Side-chain swaps in a minibinder against cathepsin L

The target was cathepsin L from Geodia barretti.

Target sequence: MSGSVAVPTGDEKELQAAVASVGPVAVAVDGRNKAFRYYSSGVYDASRCSSSNIQHAMVVTGYGTFSGKDYWLVKNSWGSHWGMEGYILMSRNQYNQCGIATDASYPTL

Starting binder sequence: MKLYDVTLRIDGREYVKLAPLPDPPNASNGELFTVAFRAADPDQRPPSVDVTFDPARLRPSDDDPETVIYESGNVRMVFRPFRR

Backbone model:
Amino acid sequence: MSGSVAVPTGDEKELQAAVASVGPVAVAVDGRNKAFRYYSSGVYDASRCSSSNIQHAMVVTGYGTFSGKDYWLVKNSWGSHWGMEGYILMSRNQYNQCGIATDASYPTL
Amino acid sequence: MKLYDVTLRIDGREYVKLAPLPDPPNASNGELFTVAFRAADPDQRPPSVDVTFDPARLRPSDDDPETVIYESGNVRMVFRPFRR
């Protein structure tokens, strides 16, 4: 093992390829918005989050499309009662929203 | 909506993915079919399949009424609520 592989910064196409290839990818997002804290369901689409000021670590485990909205399936660390059984669907292919692809990486073994 | 374990079995191969669906799952506009087949990565896509999705074949499981099953020809899909 030689450490980790970083996804090219902000590149959601490369993040998608990484998730498809290796599964879980570590990311950090701007999670400061109260809408994020109180998220319960649906595809999270924040108009006021930063793509560069990222401080909340999570794990992207999948991706897809629901009712025409592209999403990342992201596992949070706040317990199964938060969000959708502990997961959040975050907007995908919306200009690196909340910095989802800004600092993404996965380990190598 | 809520998360489902989505299983697609086709031609002896099985794919499982966690995906959001309407609660309960429904067959309107073919979205259920799309989610099931898109559970496979494009590089791991099942062999060419000419399946017309027929919503009338969607039925609850005998063992778990919250689980919904679709069967047609060589295709079987199972939509099971996640963490249930």

Every structure and outcome here was computed by a predictive model, and none was confirmed by experiment.

The first variant, L3M+L21K, pushed predicted binding downward. In the starting design, binder L3 lay on the first strand against target L73, M84 and Y87, while binder L21 only grazed target F66. The variant could not be placed on the target with confidence. Either a more flexible side chain at position 3 or a new charge at position 21 may have suited this nonpolar surface poorly. The starting design remained the parent, the best design so far and the basis for the next variant.

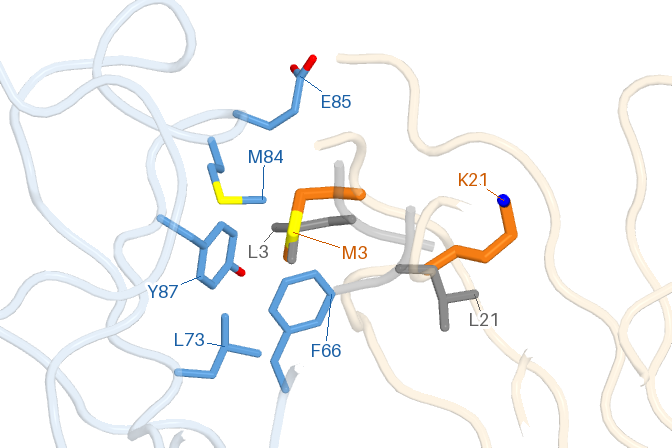
L3M+L21K near target F66, L73, M84 and Y87, with old side chains in gray, new ones in orange and target residues in blue. Dashes in these pictures mark polar contacts in a single prediction; the text goes by what most predictions agree on, which may be fewer bonds.

With T34S, the binder was predicted to hold the target about as well as before. Neither threonine nor serine at this position on its third strand made a lasting contact, so the missing methyl group apparently cost little. The swap was not kept.

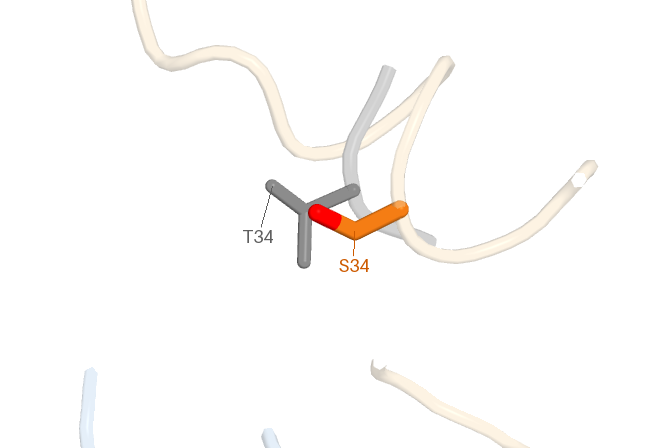
T34S, with no target residue near enough to be drawn.

When the binder carried K2R+L3R+L18V, its expected affinity fell sharply. Binder L3 and L18 had both rested on target L73 and Y87, whereas binder K2 hardly reached target M84. No reliable pose emerged. A charged arginine and a shortened valine plausibly spoiled the hydrophobic patch formed by the leucines, although the swaps could not be judged separately. The parent stood.

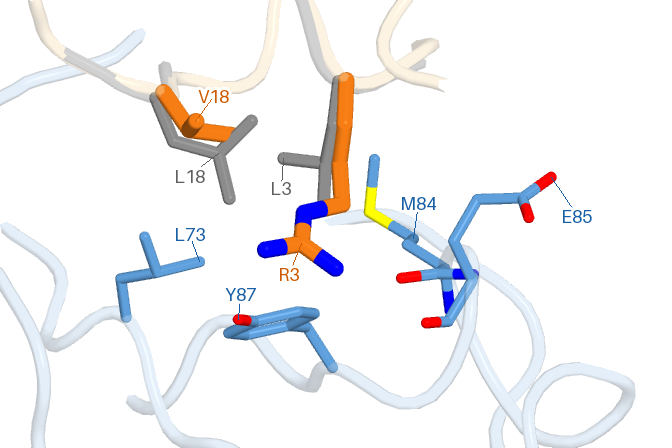
L3R+L18V near target L73, M84, E85 and Y87.

In this binder, N29D+E31V+A36L greatly boosted predicted binding, and the variant became the parent. Binder A36 had made no stable contact, but in a shifted pose L36 settled against target V19, A20 and Y63 and formed a backbone-to-backbone hydrogen bond with Y63. Binder V31 leaned on target S67, which the glutamate had only brushed, and position 29 stayed out of contact.

Elsewhere, binder F33 met target F66 and S67, binder K17 bonded to the backbone of target T61, and binder L18 left target L73. The larger leucine may have anchored the third strand alongside a target strand, but no variant isolated its contribution.

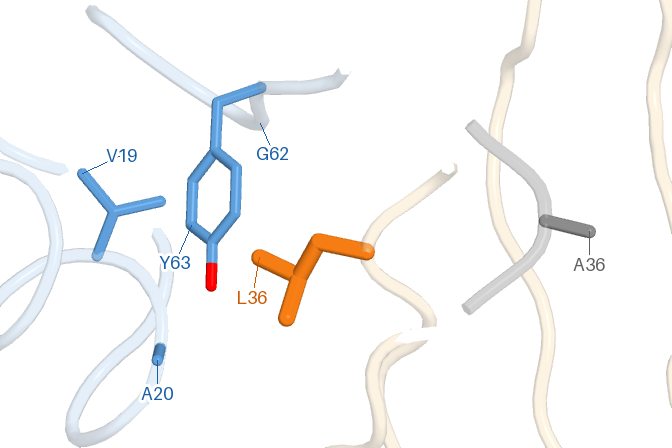
A36L near target V19, A20, G62 and Y63, with the old binder laid onto the new pose.

M1S drove modelled binding steeply downward and was discarded. The binder's first residue had nestled among target G42, F66, M84 and L89, a surface that serine merely skimmed. The pose moved, separating binder P22 from target F66 and binder V31 from target S67, and breaking the bond from binder K17 to target T61. The long, nonpolar methionine seemed to serve as an anchor despite sitting at the very end of the chain.

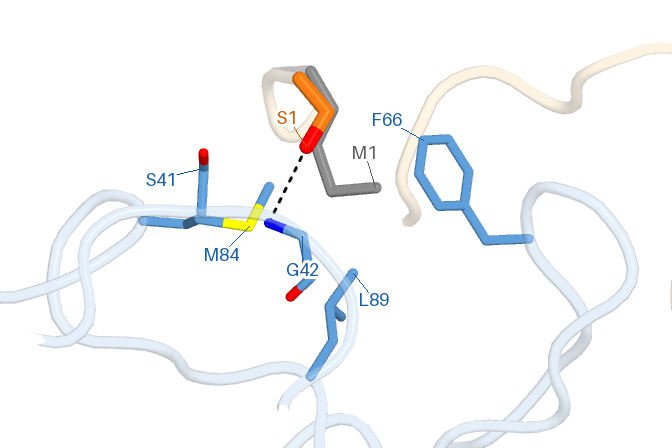
M1S near target S41, G42, F66, M84 and L89.

D50V made the design bind better in the prediction and was carried forward. On the binder's fourth strand, D50 had both touched target Y63 and hydrogen-bonded to it. Valine gave up the bond but kept the packing. Binder T34 also exchanged a backbone hydrogen bond to target T65 for bonds through its side chain, while binder R38 lost its packing against target V22. Aspartate is costly to strip of water, so a nonpolar neighbor for the tyrosine ring may have been worth more than the lost bond.

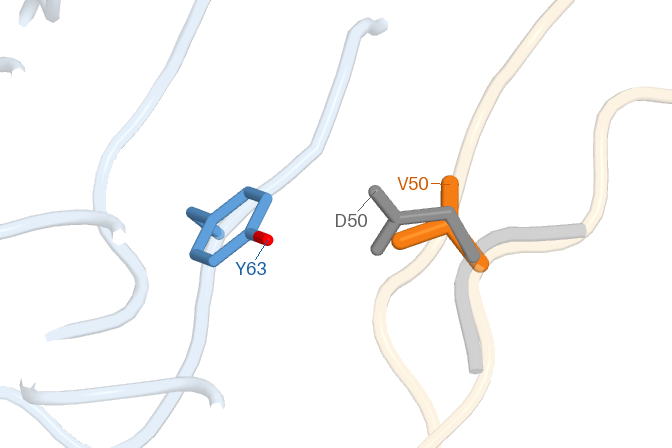
D50V beside target Y63.

With V78T in place, computed affinity fell, and the parent was retained. Neither residue at this site on the binder's sixth strand had a persistent target contact, yet binder R38 lost its hydrogen bond to the backbone of target V19. Threonine resembles valine in shape but has a hydroxyl in place of a methyl, so it may have disturbed the binder's own packing. The contacts gave no direct explanation.

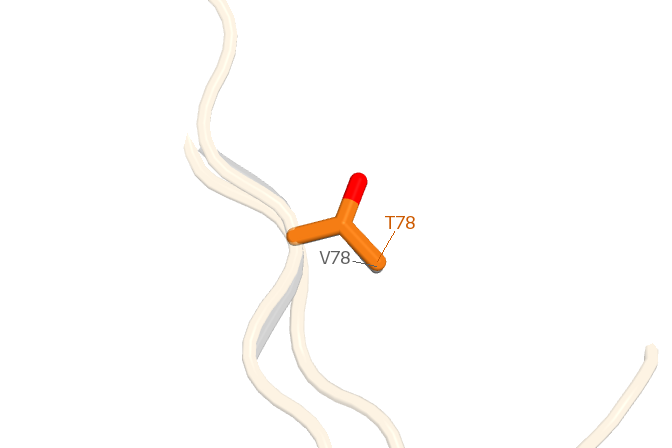
V78T, with no target residue close enough to show.

F82S greatly reduced predicted binding and was dropped. From a loop near the binder's C terminus, F82 had lain against target E85 and Y87, and the serine variant had no dependable placement. A small hydroxyl-bearing side chain presumably could not replace the broad surface that a phenyl ring offered the tyrosine and the aliphatic part of the glutamate.

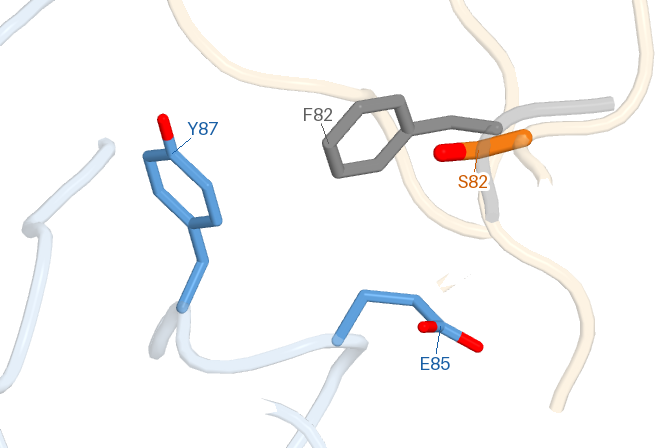
F82S near target E85 and Y87.

P20A+V31T sent expected binding far downward, leaving the parent unchanged. Binder P20, on the second strand, had fitted against target F66, Y71 and L89, whereas alanine only grazed the latter two. Binder T31 likewise made just glancing contact with target S67 and G68. Binder F33 came away from target S67, and the side chain of binder T34 lost its bonds to target T65. Both swaps removed nonpolar surface, and either could have loosened this region.

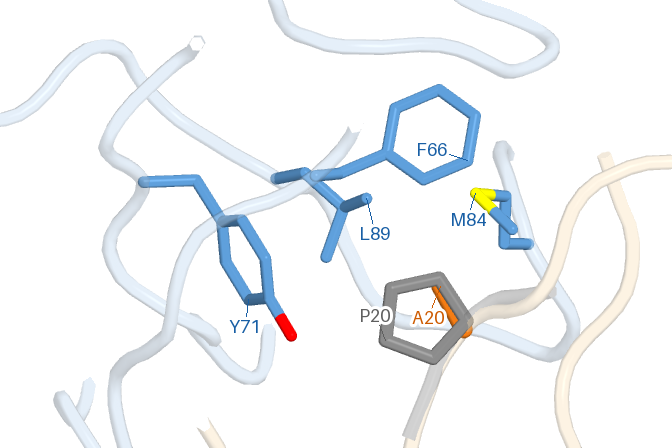
P20A near target F66, Y71, M84 and L89.

P20K made the design a far weaker binder by prediction and was also set aside. The proline's contacts with target F66, Y71 and L89 gave way to a complex that could not be modelled confidently. This single swap showed that position 20 mattered in its own right. A long, charged lysine was probably a poor match for the aromatic and aliphatic side chains around the compact proline ring.

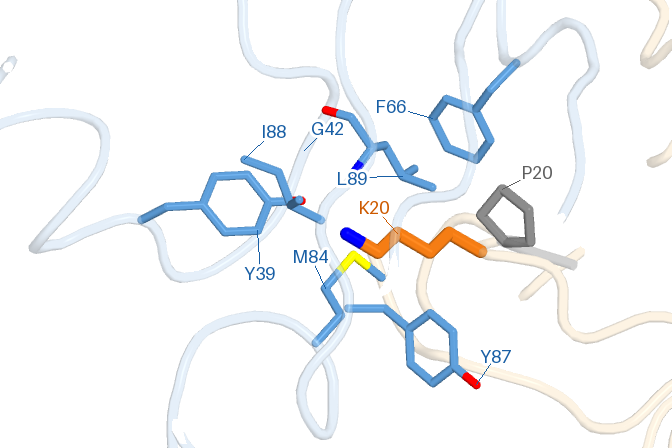
P20K near target residues including F66, M84, Y87 and L89.

When the binder carried T34S+N74D, its predicted affinity rose, and both swaps entered the parent. Binder S34 preserved the threonine's backbone and side-chain hydrogen bonds to target T65 but no longer packed against it. Binder position 74, in a loop, had no regular contact before or after, and binder R38 lost its packing against target G23. These changes did not explain the gain. T34S alone had been neutral, but in an earlier pose where it did not engage the target, so neither swap could be given the credit.

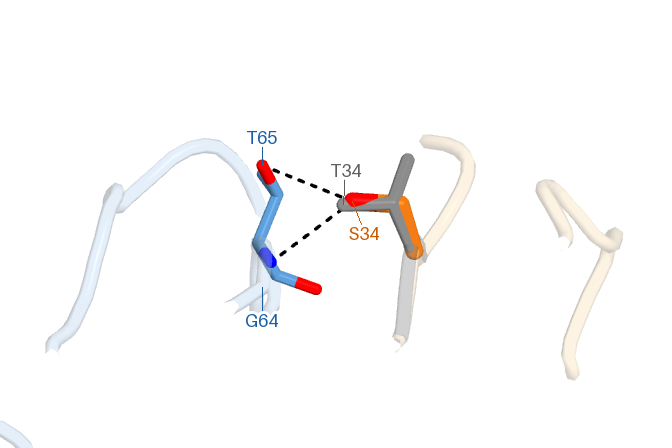
T34S beside target G64 and T65.

In the new parent, K2F+L3Y+F33P severely reduced modelled binding and was not retained. Binder L3 had rested on target M84 and Y87, binder F33 on target F66 and S67, and binder K2 had scarcely touched M84. No trustworthy pose was found. Tyrosine may have been too bulky at position 3, or proline, which lacks a backbone NH, may have distorted the third strand next to the hydrogen bonds of binder S34.

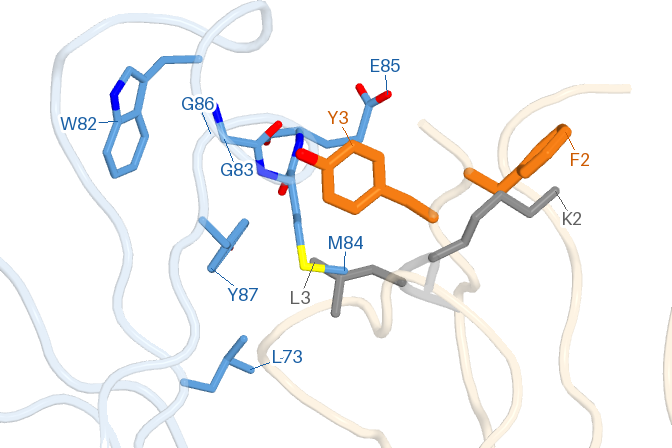
K2F+L3Y near target residues including L73, M84, E85 and Y87.

A56S moved predicted binding essentially nowhere and was not adopted. This binder loop position made no sustained target contact with either side chain. Binder S48 stopped packing against target A20, with no evident penalty.

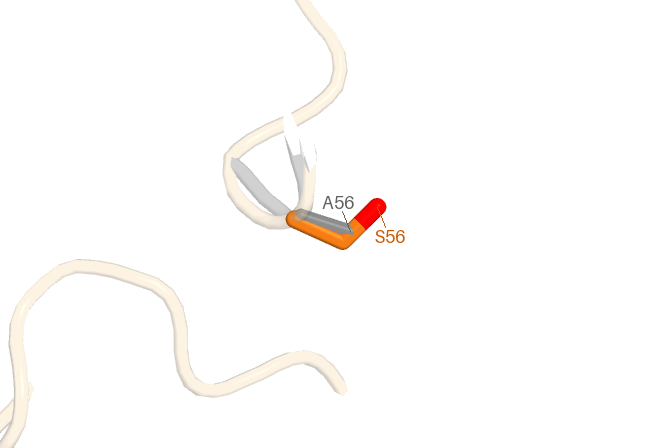
A56S, with no target residue within drawing distance.

K17G made the design bind better in the model, and this variant became the parent. Lysine on the binder's second strand had hydrogen-bonded to the backbone of target T61. Glycine made no lasting contact, but the neighboring binder L18 regained its place against target L73. The restored hydrophobic contact may have outweighed a bond that required holding a long, flexible side chain still.

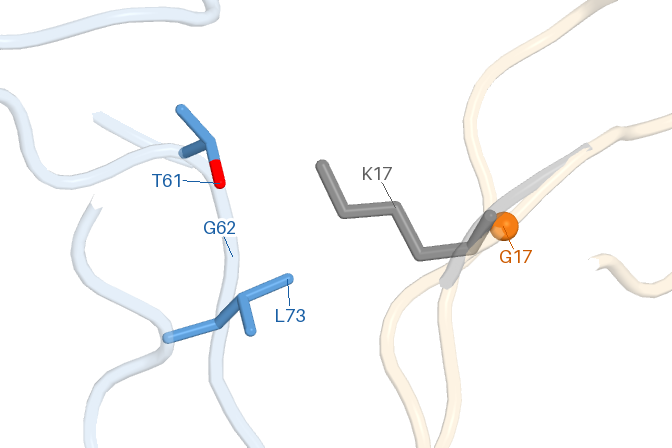
K17G near target T61, G62 and L73.

With P20W+L21V+F33N in the binder, expected affinity fell, and the parent stood. Binder W20 kept target Y71 and L89 as partners and reached L73 and M84, but lost F66. Binder V21 gave up the leucine's faint touch on target F66, while binder N33 stayed against that ring and bonded to the backbone of target S67.

Among other rearrangements, binder M1 lost target L89, and binder L3 traded target Y87 for E85. The large indole may have crowded these neighbors out of their contacts, though the accompanying swaps left that uncertain.

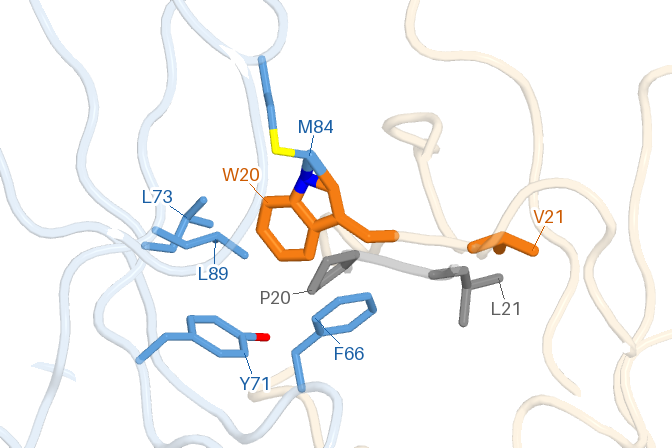
P20W+L21V near target F66, Y71, L73, M84 and L89.

R84Y did not appreciably alter predicted binding and was not kept. Like arginine, tyrosine at the binder's last position lay against target S80 and E85 and bonded to E85 through its own backbone. Binder P47 gained a contact with target S21 to no clear benefit. The terminal interaction seemed to depend little on which of these large side chains was present.

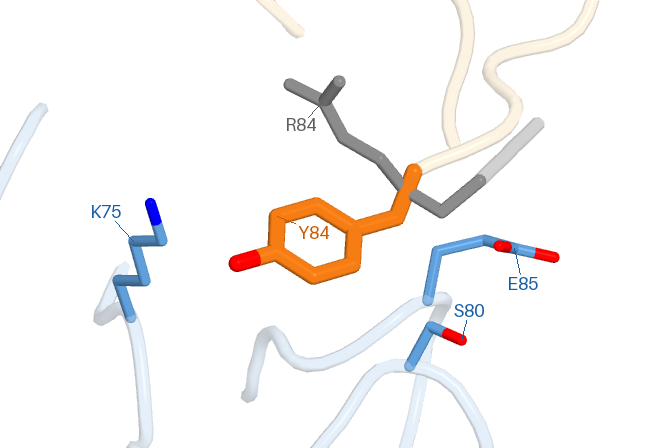
R84Y near target K75, S80 and E85.

F33D+S34E+S48A left computed binding basically where it was, and the parent was unchanged. Binder D33 still touched target F66 and now bonded to the backbone of target S67. Binder E34 kept the backbone pairing with target T65 and packed against it, but lacked the serine's side-chain bonds. Binder A48 lost the hydrogen bond to target A20 and most of the contact, while binder D29 gained a bond to target S67. Gains and losses may have cancelled, or each may have been minor.

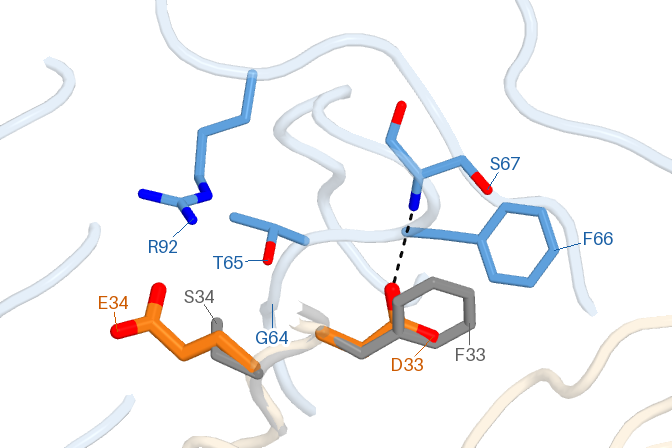
F33D+S34E near target G64, T65, F66, S67 and R92.

With L21M+V31L, the design was predicted to bind much as the parent did, and neither swap was taken up. Binder M21 only brushed target F66, as leucine had, and binder L31 took over the valine's contact with target S67. Binder D29 and S34 gained hydrogen bonds to target S67 and Y71 respectively, while binder R38 lost its bond to target A20. Both swaps preserved nonpolar character, which probably explained the tolerance.

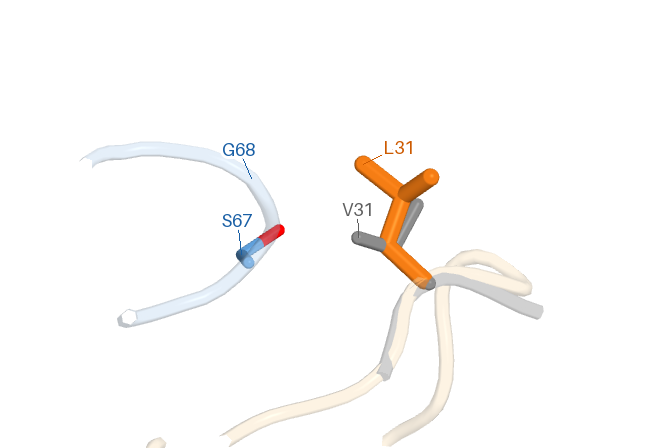
V31L beside target S67 and G68.

The best design overall was the parent established by K17G. It carried K17G+N29D+E31V+T34S+A36L+D50V+N74D, had a confidently modelled interface, and was predicted to bind far better than the starting design.

Final binder sequence: MKLYDVTLRIDGREYVGLAPLPDPPNASDGVLFSVLFRAADPDQRPPSVVVTFDPARLRPSDDDPETVIYESGDVRMVFRPFRR

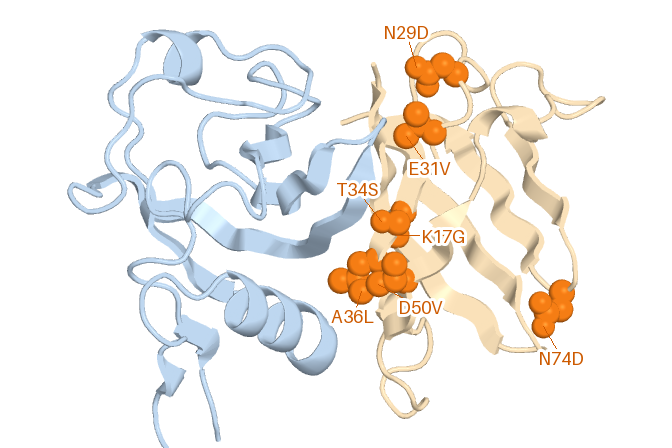
The whole final complex, with the target in pale blue, the binder in pale orange and the side chains that differ from the start as orange spheres.

Taken together, the predictions favored a binder that covered target F66, Y71, L73, M84, Y87 and L89 with well-fitted nonpolar side chains. Single swaps supported a long methionine at binder position 1, a compact proline at 20 and an aromatic ring at 82. Leucines at 3 and 18 completed the patch, although they were changed only in combination with other residues.

The predictions also favored a binder strand paired through its backbone with target Y63 and T65. In the best design, binder L36 lay against target A20 and Y63, binder S34 bonded to target T65, and binder R38 and S48 bonded to the target's helical backbone around A20. Valine was preferred to aspartate at binder position 50, and glycine to lysine at 17, even though each choice sacrificed a hydrogen bond. Binder positions 21, 31, 33, 34, 48, 56 and 84 accepted at least some change.

The clearest things to avoid, by prediction, were small polar residues at binder positions 1 and 82, lysine at 20, and threonine at 78, despite that position's lack of target contact. Alanine or tryptophan at 20, replacements for L3 and proline at 33 appeared only in combinations predicted to bind worse, and so warranted caution.